# Shaping a minibinder against 4-oxalocrotonate tautomerase

## The target surface

The surface covered by the binder was a largely helical face of 4-oxalocrotonate tautomerase from Orbaceae, bordered by loop residues and mixing charged, polar and hydrophobic side chains. All structures and binding outcomes described here were computed, not measured.

Target sequence: MPILTLTTSIAITESKQEKIAKSLTTLTSQCLHKNKDVTMVNIVPDHGLWFGANGLVTDAVYQLSIFITAGTNTEKDIVSWLDETWQYLRKELDIADDSVCYTSVLNNDGTNWGFNGINQSTRNKT

Starting minibinder, 79 residues: SNSSDAAEEKEFLSESEERRMAGAPIMMQEAQANYEAKSAKASSEEEKARILQEYQAEMQDLQNWMPELQAELAEVEAM

Co-folded model of the target and the binder:
């Protein structure tokens, strides 16, 4: 039941945001084995991003994060998800070869997060 | 149109499956190299046994993954 957040410097149409959200949901299902029906994607387009000594990035750039329950994915899964989301987003957002786009996986204890007032540890019990 | 979006999705997913299938043997080679390095540095037979068990589990996971990727590719090709 992961939560993804994509923040990007690019203005993205609503139609393209829907396409990106669908594609990220599919990749998360295939690489991390997460249920598509309970995957949330938050897209923050046209947002200022600062990198290094040069300040505000004027080219296309993004930051991606995912919030998952600790112990539910192997290193293989995470490595694949990091690579596949990069391959998809670099093409979709036309990212230059020398750009730096950070992606992070937030492995959280199942007691520390959940939805509708119930943590993931409790939801995983019969 | 819906047919253009579907063809684009199929192409992307096919490339994704192919990249992961190509990566699996590389991950196996890296797992073996890491095992050899850790085993060579181990200070006890108990530590060597633990390192071997972890390596065997990782290799089994990677070996199980390859037919899963092949099945996923077949599903994508049938789209």
């Amino acid at each position: 039941m992961p939560i993804l957040t994509l923040t990007t410097s690019i203005a993205i149409t609503e139609s393209k945001q829907e396409k990106i959200a669908k594609s990220l949901t599919t990749l998360t299902s295939q690489c991390l084995h997460k249920n598509k029906d309970v995957t949330m994607v938050n897209i923050v387009p046209d947002h200022g991003l600062w990198f290094g000594a040069n300040g505000l990035v004027t080219d296309a750039v993004y930051q991606l994060s995912i919030f998952i329950t600790a112990g539910t994915n192997t290193e293989k899964d995470i490595v694949s998800w990091l690579d596949e989301t990069w391959q998809y987003l670099r093409k979709e957002l036309d990212i230059a070869d020398d750009s730096v786009c950070y992606t992070s996986v937030l492995n959280n204890d199942g007691t520390n997060w959940g939805f509708n007032g119930i943590n993931q540890s409790t939801r995983n019990k019969t | 149109s819906n047919s253009s979006d579907a063809a684009e999705e199929k192409e992307f997913l096919s490339e994704s499956e192919e990249r992961r299938m190509a990566g699996a043997p590389i991950m196996m080679q890296e797992a073996q190299a890491n095992y050899e390095a850790k085993s060579a540095k181990a200070s006890s037979e108990e530590e060597k046994a633990r390192i071997l068990q972890e390596y065997q589990a990782e290799m089994q996971d990677l070996q199980n993954w390859m037919p899963e990727l092949q099945a996923e590719l077949a599903e994508v090709e049938a789209m």

Changes were made to the binder, and each variant was compared with the running best. This was initially the starting design, which could not be placed on the target with confidence.

## The two binder helices

With p.Arg19Tyr + p.Glu72Arg, the binder was predicted to hold the target less firmly. The first helix lost a positive charge and the second exchanged a negative charge for a positive one. Neither design had a reliable pose, so contacts offered no explanation.

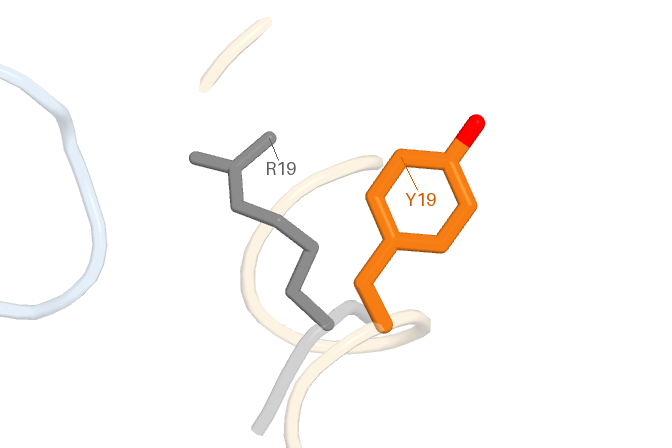
Position of p.Arg19Tyr with the old binder overlaid on the new pose and no target residue within range (close-ups show old side chains in gray, new ones in orange and target residues in blue). Dashes in these pictures mark polar contacts in a single prediction; the discussion ignores those that don't recur across predictions.

The computed outcome of p.Glu8Asp + p.Glu72Arg was a less stable complex. Aspartate shortened an acidic side chain in the first helix, but the binder's placement remained too uncertain to assign a cause.

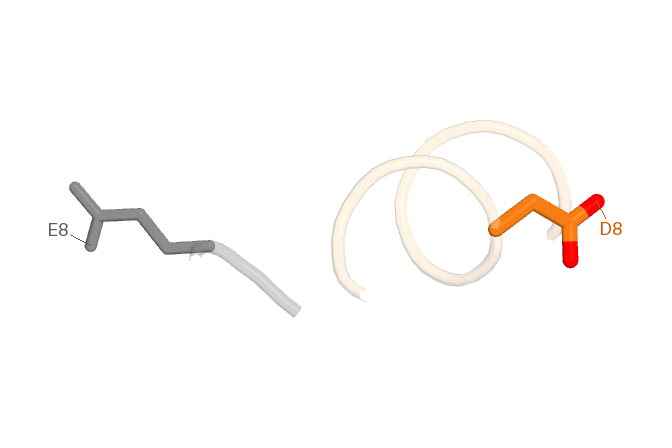
Position of p.Glu8Asp, old binder overlaid on the new pose, with no target residue near enough to draw.

The changes p.Glu9Ala + p.Phe12Leu weakened the predicted interaction. Both reduced side chains in the first helix, again without a dependable pose to interpret.

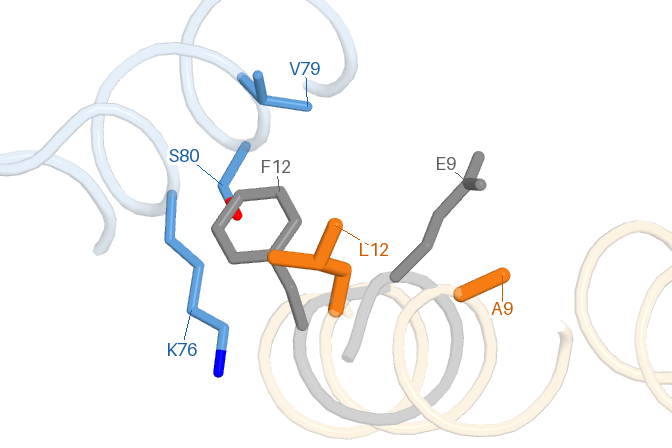
The p.Glu9Ala + p.Phe12Leu changes, old binder overlaid on the new pose, with target Lys76, Val79 and Ser80.

With p.Glu8Asp + p.Glu9Pro, the modelled hold was weaker. Proline tends to disrupt helices, although no trustworthy pose was available to support that explanation. The starting design remained the running best.

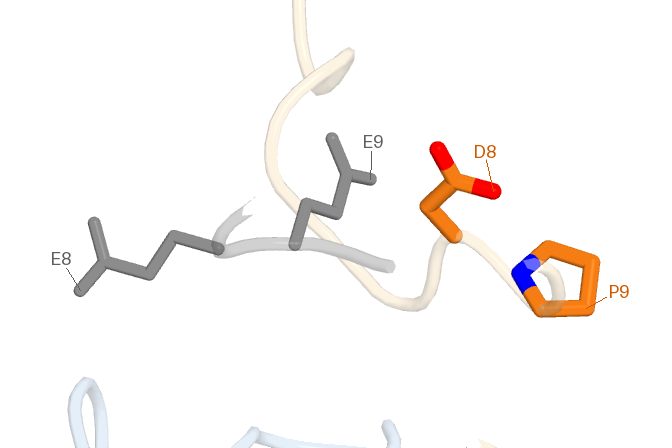
The p.Glu8Asp + p.Glu9Pro changes, old binder overlaid on the new pose, with no target residue in range.

The computed outcome of p.Gly23Arg + p.Glu72Gln was a far more stable complex, and this variant became the running best. A confident pose emerged. In the first helix, where glycine had offered no side chain, Arg23 packed against target Val79 and Asp83 and formed a salt bridge with the latter. In the second, Gln72 lay against target Gln30 and hydrogen-bonded to its backbone. Arginine combines an aliphatic stem with a positive tip, and glutamine can donate a hydrogen bond where glutamate normally cannot, so either change may have helped.

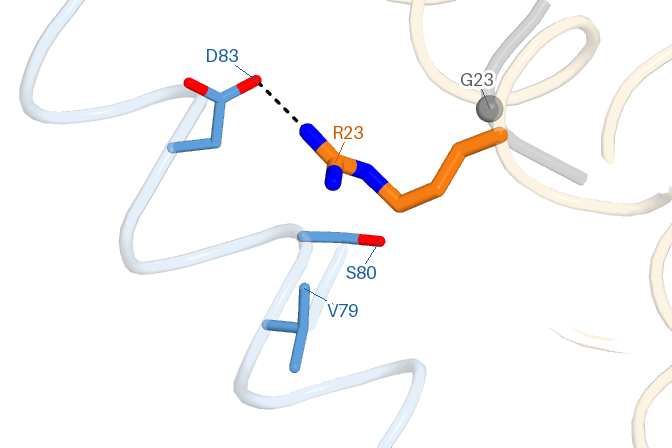
The p.Gly23Arg change beside target Val79, Ser80 and Asp83.

## The first helix and its surroundings

The pair p.Glu9Leu + p.Ser14Glu strengthened the predicted interaction and was carried forward. Binder Glu9 had only grazed target Thr26, whereas Leu9 packed against target Ser23. Position 14 made no lasting contact with either side chain. Binder Asp5 also settled against target Lys19, while binder Glu8 approached the similarly charged target Glu92. Added nonpolar packing was a plausible cause, though it was not isolated.

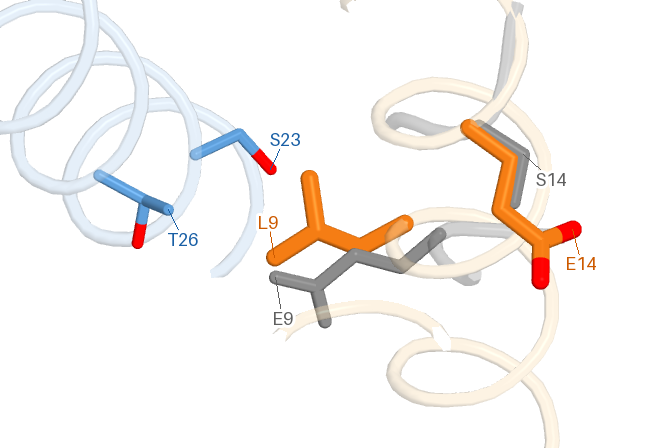
The p.Glu9Leu + p.Ser14Glu changes with target Ser23 and Thr26.

With p.Phe12Tyr + p.Trp65Phe, the binder was predicted to hold the target far less firmly. Binder Phe12 had rested against target Leu27, Gln87 and Tyr88, and Trp65 in the second helix against target Lys76. The variant had no reliable pose. An added hydroxyl may have fitted poorly at the first site, or a smaller ring may have covered the lysine less well.

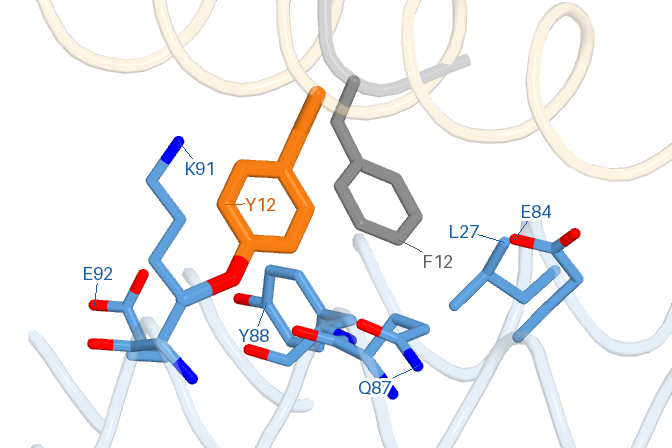
The p.Phe12Tyr change among target Leu27, Glu84, Gln87 and Tyr88.

The computed outcome of p.Ala24Arg + p.Gln60Ala was a more stable complex, which became the running best. Neither position, one in each helix, touched the target consistently before or after. Binder Glu68 gained a salt bridge to target Lys76, while binder Asp61 stopped packing against that lysine. The benefit may have been indirect, and the contacts did not clearly account for it.

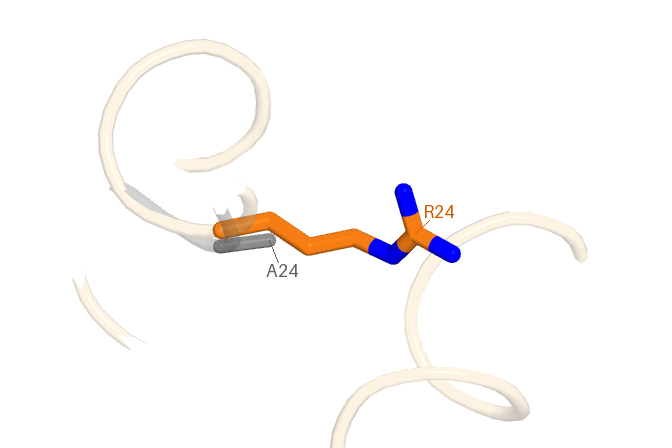
Position of p.Ala24Arg, with no target residue close enough to show.

The pair p.Leu9Ser + p.Leu13Asn greatly weakened the predicted interaction. These binder leucines had packed against target Ser23 and Thr26, respectively, and their replacement left the pose undefined. Serine and asparagine offer less nonpolar surface and favor helices less, so both packing and helix stability may have suffered.

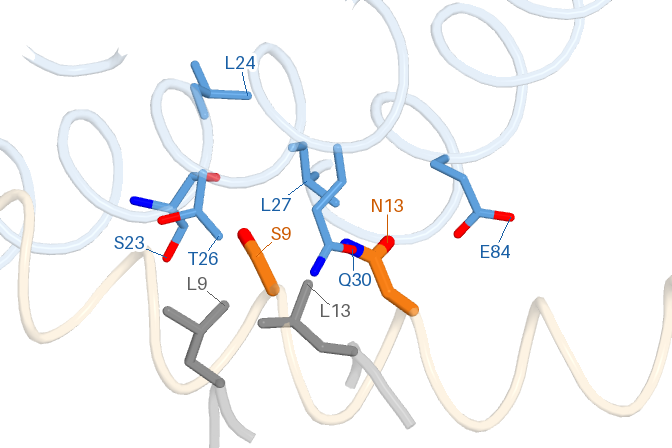
The p.Leu9Ser + p.Leu13Asn variant overlaid on the earlier pose, with target Ser23, Thr26 and Leu27.

With p.Glu17Val + p.Gln63Asn, the modelled hold was about as firm, and the running best was retained. Binder Val17 only brushed target Gln30, as the glutamate had, and position 63 in the second helix still lacked a steady contact. At target Lys76, packing by binder Asp61 returned and the salt bridge from binder Glu68 disappeared, suggesting that this exchange mattered little by itself.

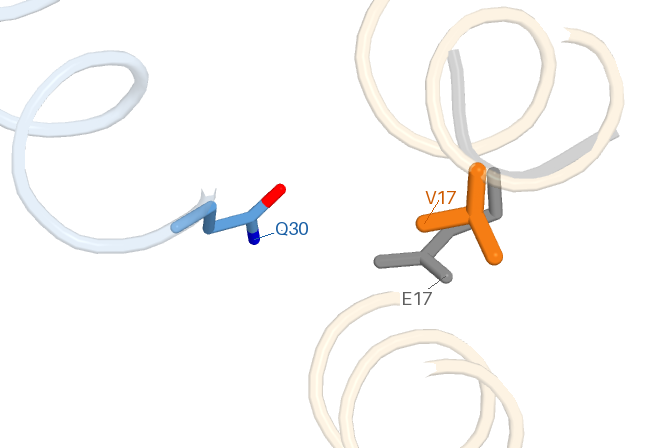
The p.Glu17Val change near target Gln30.

## Charged residues of the interface and its rim

The computed outcome of p.Arg19Gln + p.Arg23Lys was a far less stable complex. Binder Arg19 had formed a salt bridge with target Glu84 and packed against target Gln87, while binder Arg23 had engaged target Val79 and Asp83. No confident placement survived. Glutamine removed one charge, and lysine kept the other but lacked arginine's broad hydrogen-bonding head. Either could have undermined pairing with this acidic patch.

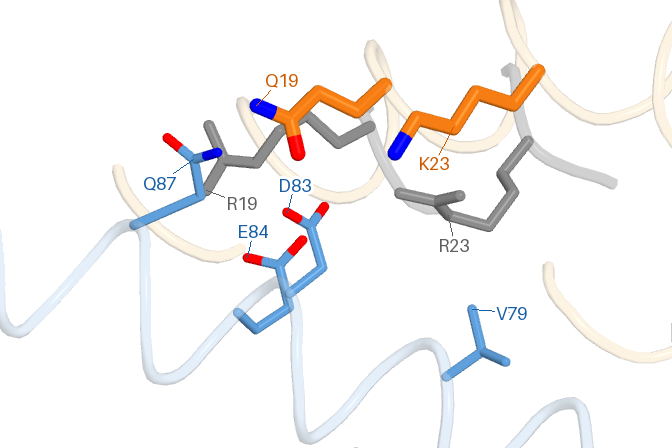
The p.Arg19Gln + p.Arg23Lys variant overlaid on the earlier pose, with target Val79, Asp83, Glu84 and Gln87.

The changes p.Asn34Lys + p.Ser44Gly left the predicted interaction essentially unaltered and were not kept. Binder Asn34, in the first helix, had made no steady contact, and the lysine only just reached target Glu75, probably too loosely for the opposite charges to help. Binder position 44, in a loop, stayed out of the interface.

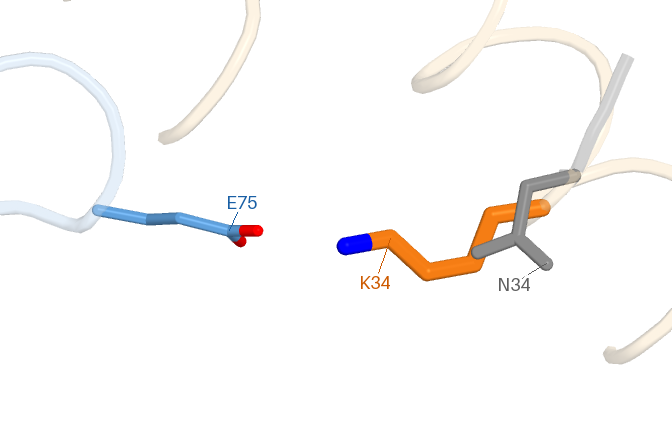
The p.Asn34Lys change near target Glu75.

With p.Glu36Gln + p.Glu58His, the binder was expected to hold the target about as firmly, so the running best stood. Position 36 made no stable contact in either form. In the second helix, Glu58 had sat near the like charge of target Glu75, which histidine merely skimmed. Binder Met27 gained packing against target Glu75 and Val79, and binder Asp61 against target Lys76. The lack of benefit suggested that repulsion at this edge had cost little.

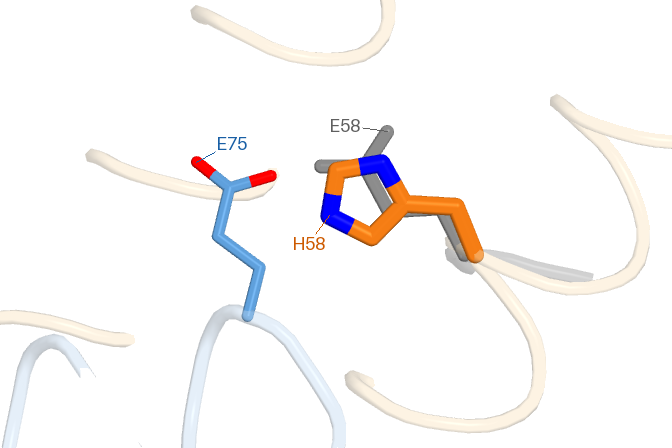
The p.Glu58His change near target Glu75.

## The region around binder Phe12

The computed outcome of p.Leu9Ala + p.Ser16Thr was a much less stable complex, without a dependable pose. Binder Leu9 had packed against target Ser23, and binder Ser16 had lain against target Glu84 and hydrogen-bonded to it. Alanine shortened the first side chain, while threonine kept the hydroxyl of the second but added a methyl group that may have crowded it. An earlier design had docked confidently with Glu9, so leucine itself was not essential for a pose.

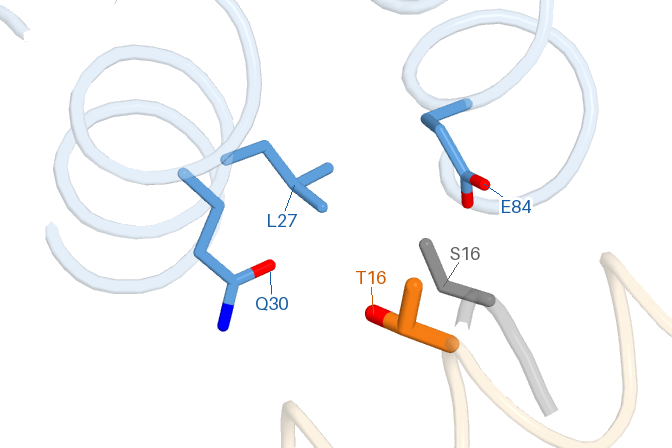
The p.Ser16Thr change with target Leu27, Gln30 and Glu84.

The pair p.Phe12Asn + p.Arg19Glu sharply weakened the predicted interaction and left the binder's position uncertain. Asparagine removed the ring that had met target Leu27, Gln87 and Tyr88. Glutamate put a negative charge where arginine had paired with target Glu84. Lost packing and repulsion were both plausible causes.

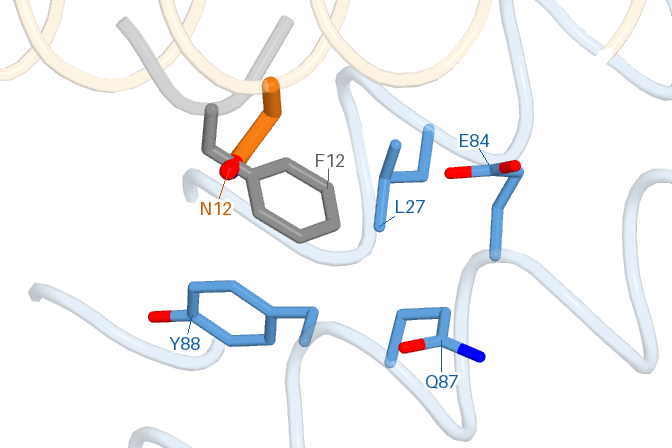
The p.Phe12Asn change overlaid on the earlier pose, with target Leu27, Glu84, Gln87 and Tyr88.

With p.Phe12Leu + p.Glu68Leu, the modelled hold was far weaker and the pose became unreliable. Leucine kept position 12 hydrophobic but lacked the flat aromatic surface. In the second helix, Glu68 had packed against and hydrogen-bonded to target His33 and formed a salt bridge with target Lys76. Leucine could supply neither polar interaction.

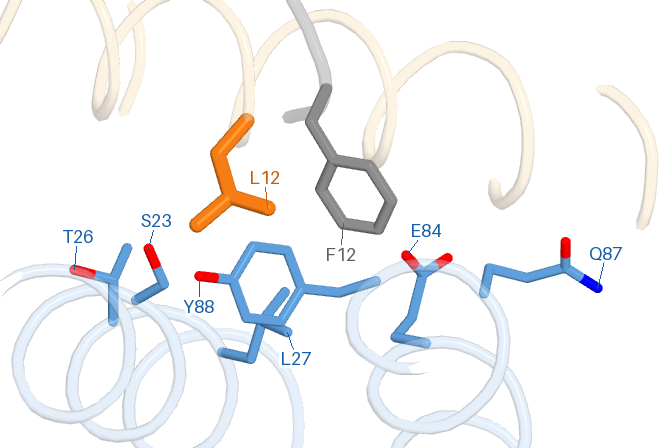
The p.Phe12Leu change with target Leu27, Gln87 and Tyr88.

The computed outcome of p.Glu8Leu + p.Phe12Trp was a far less stable complex, with no confident placement. Replacing binder Glu8 removed a negative charge near target Glu92, but also the partner in a salt bridge with target Lys19. Tryptophan may have been too bulky for the site that phenylalanine had occupied.

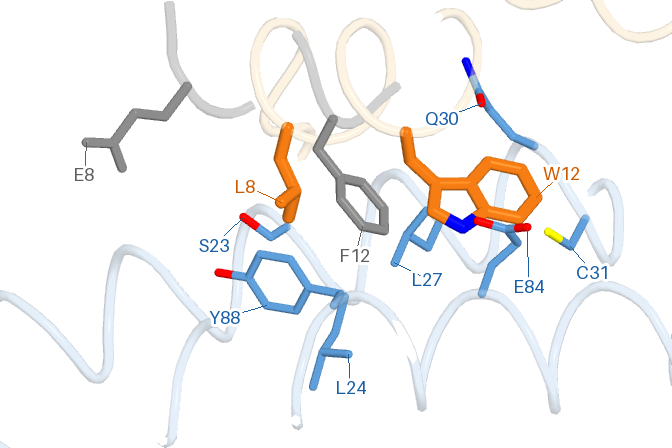
The p.Glu8Leu + p.Phe12Trp variant overlaid on the earlier pose, with target Ser23, Leu27, Glu84 and Tyr88.

## The interface as a whole

The best design overall carried p.Glu9Leu + p.Ser14Glu + p.Gly23Arg + p.Ala24Arg + p.Gln60Ala + p.Glu72Gln. It had a confidently modelled interface and was predicted to bind far better than the starting design.

Final sequence: SNSSDAAELKEFLEESEERRMARRPIMMQEAQANYEAKSAKASSEEEKARILQEYQAEMADLQNWMPELQAQLAEVEAM

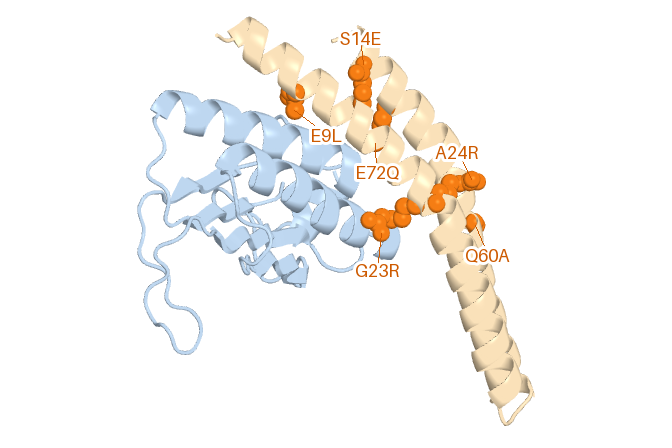
The final complex, with the target in pale blue, the binder in pale orange and side chains differing from the start as orange spheres.

Along the binder's first helix, the predictions favored phenylalanine at position 12 against target Leu27, Gln87 and Tyr88, with leucines at 9 and 13 against target Ser23 and Thr26. They favored arginines at 19 and 23 for target Glu84 and Asp83, and a small hydrogen-bonding serine at 16. In the final model, binder Asp5 and Glu8 paired with target Lys19, while binder Arg20 hydrogen-bonded to target Gln30 and packed against target Cys31 and Ser80.

Target Lys76 was surrounded by nonpolar packing from binder Met27, Leu62 and Trp65 and by salt bridges from binder Asp61 and Glu68, which also hydrogen-bonded to target Thr74 and His33, respectively. Binder Gln72 supplied a neutral amide to the backbone of target Gln30. Because changes came in pairs, individual contributions remained inferences, and several of these positions were never varied.

The predictions gave little reason to tune the rim near target Glu75. They favored avoiding smaller or more polar replacements for the packing leucines, loss of the salt-bridging side chains, and even conservative substitutions of binder Phe12, Ser16, Arg23 or Trp65.